Q: The target is the serine-protein kinase RsbW from Peptoniphilaceae: MDNKVYMTIPAKPRFLSLARLAASGICVGVDIDMDTLSDIRLLLTESCNLSFEIGEREAIDIVLMPEDDGIRFSVSGVRKERVDSDESLQITEMIIESLADELTYDEDKIIVYKNFGV

The starting minibinder is: SLSIRERLSKSHLRELVAMSRKIFNAVFPLAEGFPSENKEYAGLSVEERAAKYQELRAEVIAKFLAL

Computed backbone of the complex, before any changes:
């Protein structure tokens, strides 16, 4: 059964509140501490900021993927080679890498996983 | 020349993460925009919060680029 949440937002920071609310909504009823929930919201925000700064898309596709022990999400418009070419983007990537439990790339998507810590 | 990953120590990385959490939690607390929000930026619109956060994050990034 596909429990994924698909959303497309304009590639503008003001619309990230929608994505953060959706992520919080997925965590309703999960025994998660508030610091971890805040970290999930930060991870999502910075992953979208990579896409905004790369600037290749007018809209970004976000997929939120609940898992048994955590949440996975993908953000479109983030290519590893583009991040590697820009030190500002690499700083953002280092923040994500430090807070996430997994970070991978699939074509033009960044994929991030965070364990709930239960 | 050294890459950004080679220039930043583990101590710098911990500080970067700590600063990033601090500015994020200040601008986007869990109660973000709800009536119970009692934080420095509670009176800002969605657009104003987004702009403020982009400003603060750019300052953090610039600090660590300069190292």

All structures and outcomes here are computed predictions, and real binding may differ. In the first round, what comes of lysine in place of the binder's Arg21?

A: The design ranks about the same, so the baseline stays. Lysine keeps the first helix's salt bridge to target Asp39, as either positive side chain can, and also touches target Leu99.

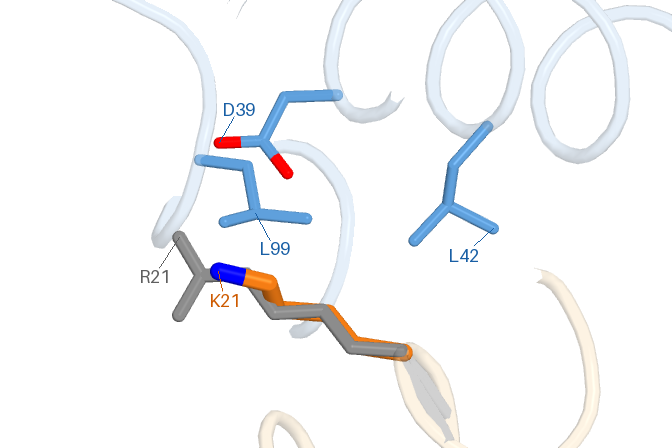
Lysine in place of Arg21, with the old side chain gray, the new one orange, and target Asp39, Leu42 and Leu99 blue. Only one of the repeated predictions is pictured each time, with dashes for its possible hydrogen bonds; the discussion ignores those that don't recur across predictions.

Q: What about histidine in place of Ile4 with glutamine in place of Leu8?

A: The predicted effect is negative. In the binder's opening loop, both original residues rest against target Met94, and Ile4 also meets target Glu87, Gln90 and Ile91. Neither polar replacement holds a contact, and binder Arg5 loses target Met94 and its salt bridges to Glu93 and Glu97. Hydrophobic packing probably anchors this loop.

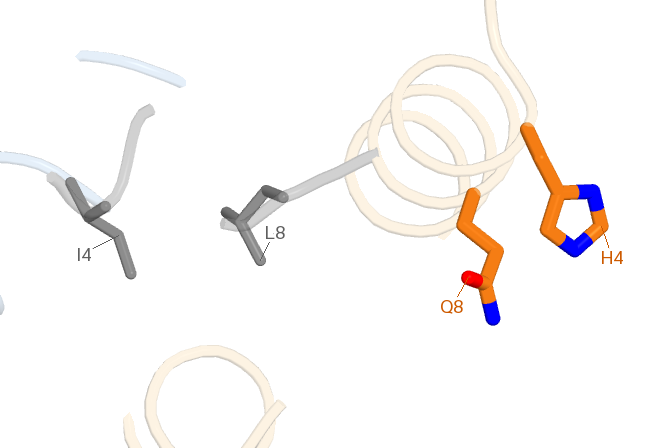
Histidine in place of Ile4 and glutamine in place of Leu8, with the old binder laid onto the new pose.

Q: And threonine in place of Ile4 with arginine in place of Leu16?

A: This is expected to be a much weaker binder. Threonine retains only target Gln90 and Met94, while arginine gives up the first-helix leucine's packing against target Ile91 and Ile95. A charge likely suits that greasy patch poorly, though either edit could contribute.

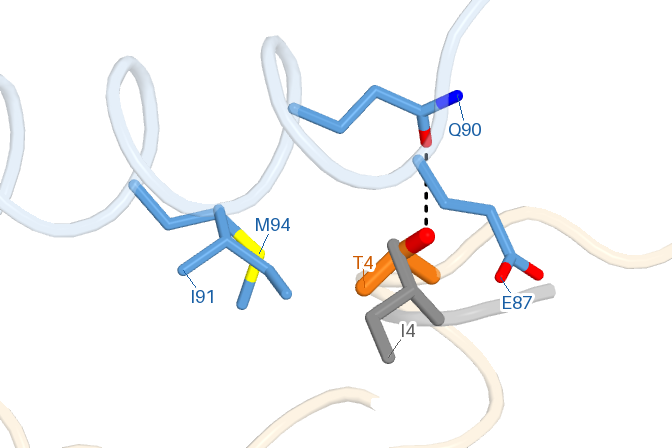
Threonine in place of Ile4, with target Glu87, Gln90, Ile91 and Met94.

Q: How does valine in place of Tyr53 fare alongside methionine in place of Gln54?

A: That pair, on the second helix, ranks lower. Tyrosine lies against target Thr45 and hydrogen-bonds to target Glu46, and the short valine does neither. Methionine still touches target Pro13 and Asn49 but lacks glutamine's hydrogen bond to the latter.

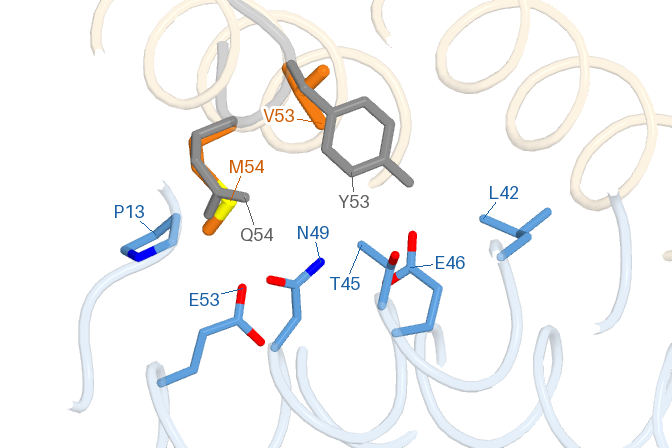
Valine in place of Tyr53 and methionine in place of Gln54, with target Pro13, Thr45, Glu46 and Asn49.

Q: What does threonine in place of Ser3 do?

A: It is favored by the calculation and joins the baseline. Both side chains only graze target Glu87 from the opening loop, so the contacts don't explain the gain.

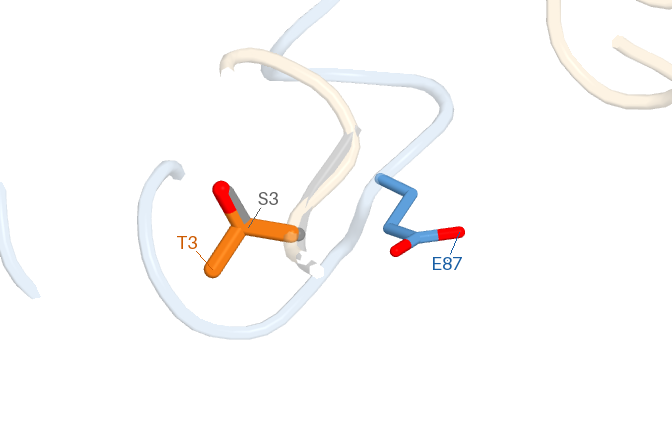
Threonine in place of Ser3, with target Glu87.

Q: And lysine in place of Glu40?

A: The predicted effect is neutral, and Glu40 stays. Neither residue at this loop position has a lasting contact with the target, which may be why reversing the charge matters little.

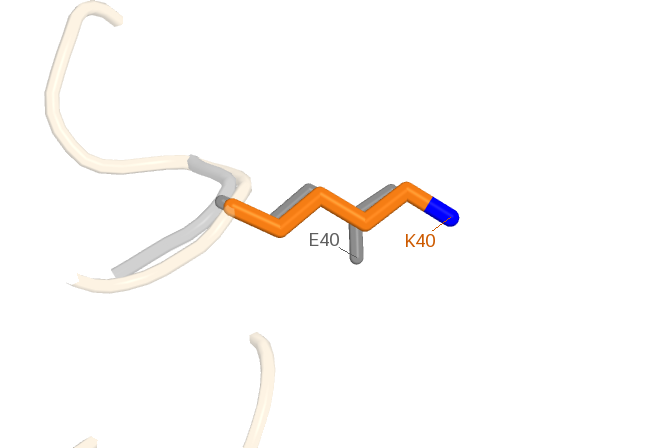
Lysine in place of the binder's Glu40.

Q: What happens with leucine in place of Asn25 and aspartate in place of Phe28?

A: The ranking hardly moves, leaving the baseline as it is. On the first helix, position 25 just brushes target Ser38 either way. Aspartate keeps phenylalanine's packing against target Arg20 and forms salt bridges to it and Arg41. However, the backbone hydrogen bonds from binder positions 28 and 29 to target Arg41 disappear, and binder Leu30 leaves target Met34 and Leu37. Gains and losses may cancel.

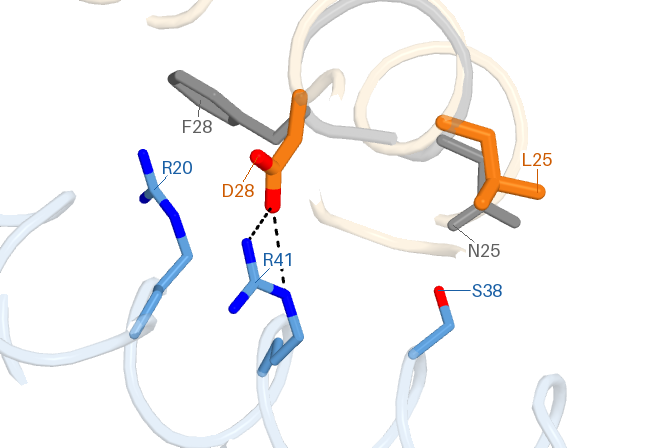
Leucine in place of Asn25 and aspartate in place of Phe28, with target Arg20, Ser38 and Arg41.

Q: This round has serine in place of Arg21 and proline in place of Arg57. What follows?

A: The pair is predicted to destabilize the complex greatly, and the binder can no longer be placed reliably. In the baseline, Arg21 pairs with target Asp39, while Arg57 bridges to target Glu46 and Glu53, touches Asn49 and hydrogen-bonds to Thr92. Both positive charges go, and proline may also distort the second helix.

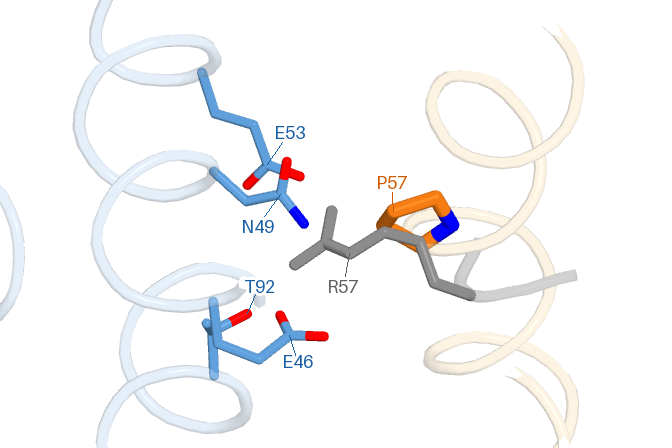
Proline in place of Arg57, with target Glu46, Asn49, Glu53 and Thr92.

Q: How about leucine in place of Ile61?

A: It ranks level with the baseline and isn't kept. Isoleucine on the second helix meets target Ser88 and Ile91, and leucine only Ile91. Meanwhile, target Met94 trades binder Ile4 for binder Leu13. A similar hydrophobic side chain seems sufficient here.

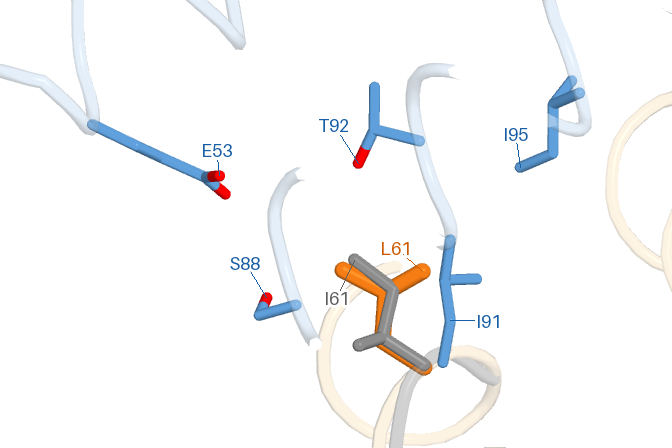
Leucine in place of Ile61, with target Ser88, Ile91, Thr92 and Ile95.

Q: And methionine in place of Leu16 plus tyrosine in place of Phe24?

A: The calculation has no preference, so the baseline stands. Methionine preserves the packing against target Ile91 and Ile95. Tyrosine, also on the first helix, keeps target Arg20, Arg41 and Leu42, drops Thr45 and adds a hydrogen bond to Arg41. Other contacts come and go, but both edits largely conserve the original chemistry.

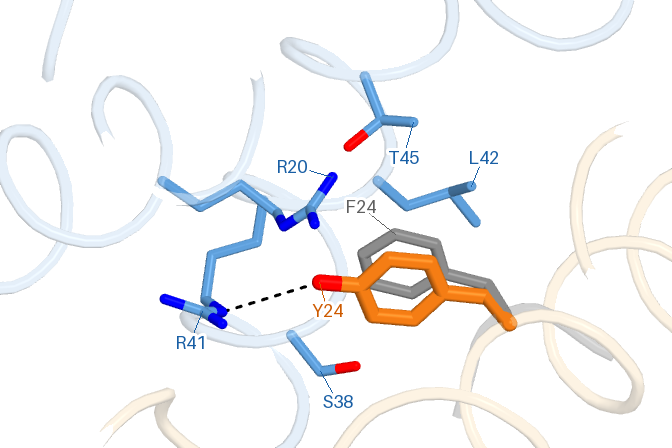
Tyrosine in place of Phe24, with target Arg20, Ser38, Arg41, Leu42 and Thr45.

Q: What of methionine in place of Leu30 with lysine in place of Tyr53?

A: The design ranks far lower. Methionine meets target Met34, Leu37 and Arg41 just as leucine does, whereas lysine loses tyrosine's hold on target Thr45 and Glu46. That suggests the missing tyrosine is the larger cost, although this round doesn't isolate it.

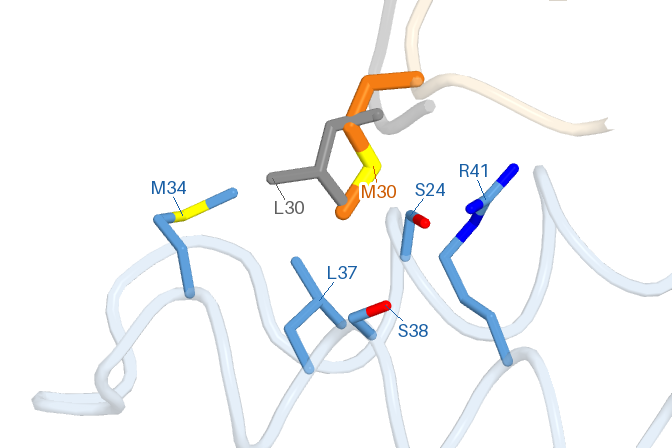
Methionine in place of Leu30, with target Met34, Leu37 and Arg41.

Q: How does tyrosine in place of Glu47 compare?

A: It is expected to bind about equally well, and Glu47 remains. This second-helix position loses its salt bridge to target Arg14 but still lies against it, so the charge pairing appears dispensable.

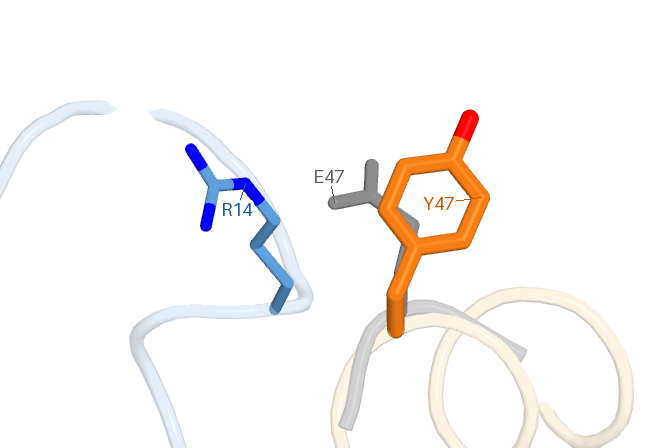
Tyrosine in place of Glu47, with target Arg14.

Q: What about lysine in place of Arg21, now that the baseline carries Thr3?

A: This time it is disfavored by the calculation. As before, lysine keeps the salt bridge to target Asp39 and adds target Leu99, so the contacts leave the difference unexplained.

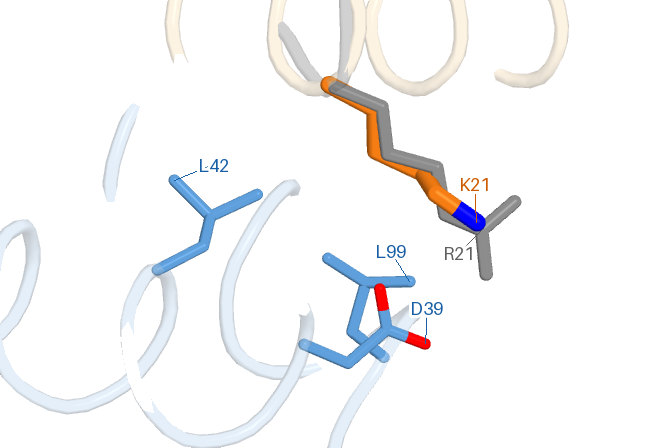
Lysine in place of Arg21, with target Asp39, Leu42 and Leu99.

Q: And leucine in place of Arg7?

A: That is predicted to destabilize the complex. Arginine ties the opening loop to target Glu87 through a salt bridge that uncharged leucine cannot make, a likely reason for the drop. Target Met94 also switches from binder Ile4 to binder Leu13.

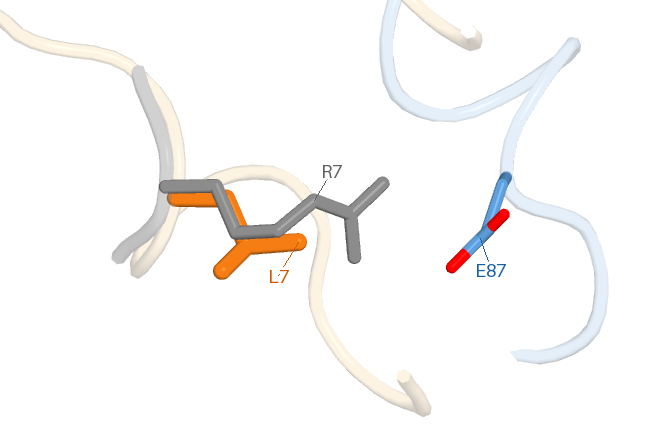
Leucine in place of Arg7, with target Glu87.

Q: What comes of alanine in place of Pro29 with glutamate in place of Leu30?

A: The predicted effect is strongly positive, and both edits enter the baseline. Proline's backbone hydrogen bond to target Arg41 goes, as does leucine's packing against target Met34, Leu37 and Arg41, and neither replacement steadily touches the target. Elsewhere, binder Ile4 gains a backbone hydrogen bond to target Glu87, binder Leu13 meets target Met94, and binder Asn25 hydrogen-bonds to target Ser38. Binder Phe28 loses its backbone bond to target Arg41, and binder Val46 leaves target Arg14. Removing proline may let the first helix settle better, but the contacts give no clear explanation, and neither edit can be credited alone.

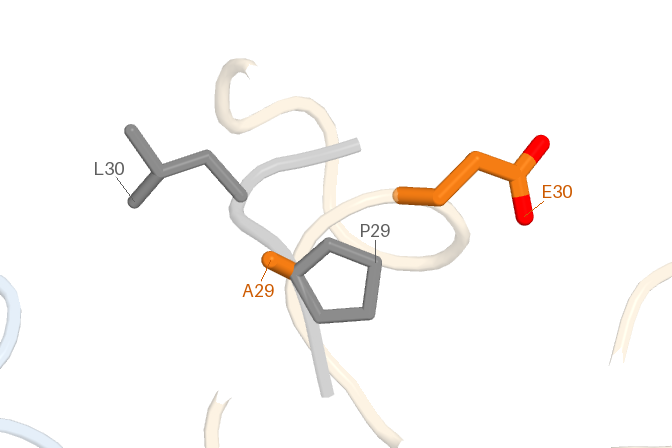
Alanine in place of Pro29 and glutamate in place of Leu30, with the old binder laid onto the new pose.

Q: And arginine in place of Ile4 with valine in place of Tyr53?

A: A weaker binder is expected. Arginine forms a salt bridge to target Glu87 and keeps Ile91, but sheds the backbone hydrogen bond and the packing against target Gln90 and Met94. Valine again misses target Thr45 and Glu46.

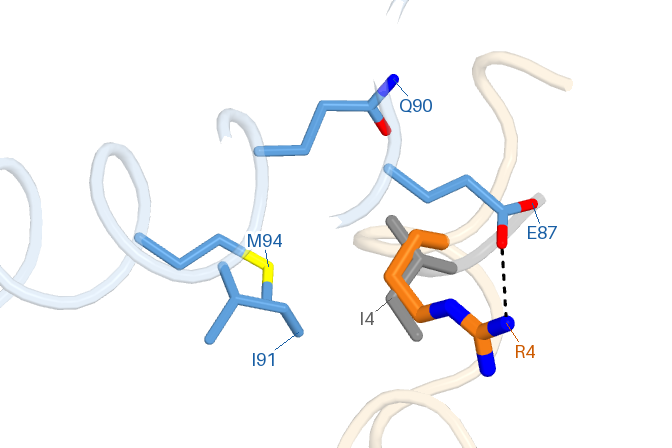
Arginine in place of Ile4, with target Glu87, Gln90, Ile91 and Met94.

Q: Which design ranks highest overall?

A: The one with threonine in place of Ser3, alanine in place of Pro29 and glutamate in place of Leu30. It is expected to be a much stronger binder than the start, and its interface is confidently predicted.

Its sequence is: SLTIRERLSKSHLRELVAMSRKIFNAVFAEAEGFPSENKEYAGLSVEERAAKYQELRAEVIAKFLAL

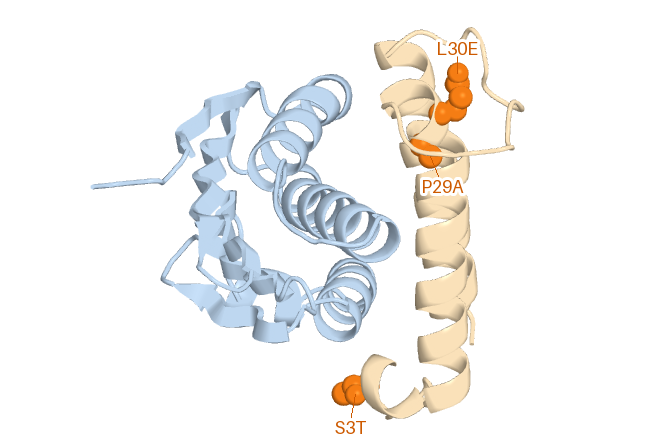
The whole final complex, with the target pale blue, the binder pale orange and side chains that differ from the start as orange spheres.

Q: So what does this target want from a binder?

A: The predictions favor hydrophobic side chains at binder positions 4, 8, 13, 16 and 61, covering target Ile91, Met94 and Ile95. Around them, binder Arg5, Arg7, Arg21 and Arg57 pair with the target's acidic residues, while binder Glu32 pairs with target Arg20 and Arg41. An aromatic ring at binder position 24 lies against those same arginines, and binder Phe34 ends up covering target Met34 and Leu37. Binder Tyr53 and Gln54 supply hydrogen bonds to target Glu46 and Asn49.

The calculation also prefers binder Thr3, and Ala29 together with Glu30, though they make little or no contact. It tolerates conservative edits at binder positions 16, 24 and 61. It disfavors designs that put polar residues at 4, 8 or 16, remove Tyr53, or replace the interface arginines, particularly serine at 21 with proline at 57, although much of that evidence comes from paired edits.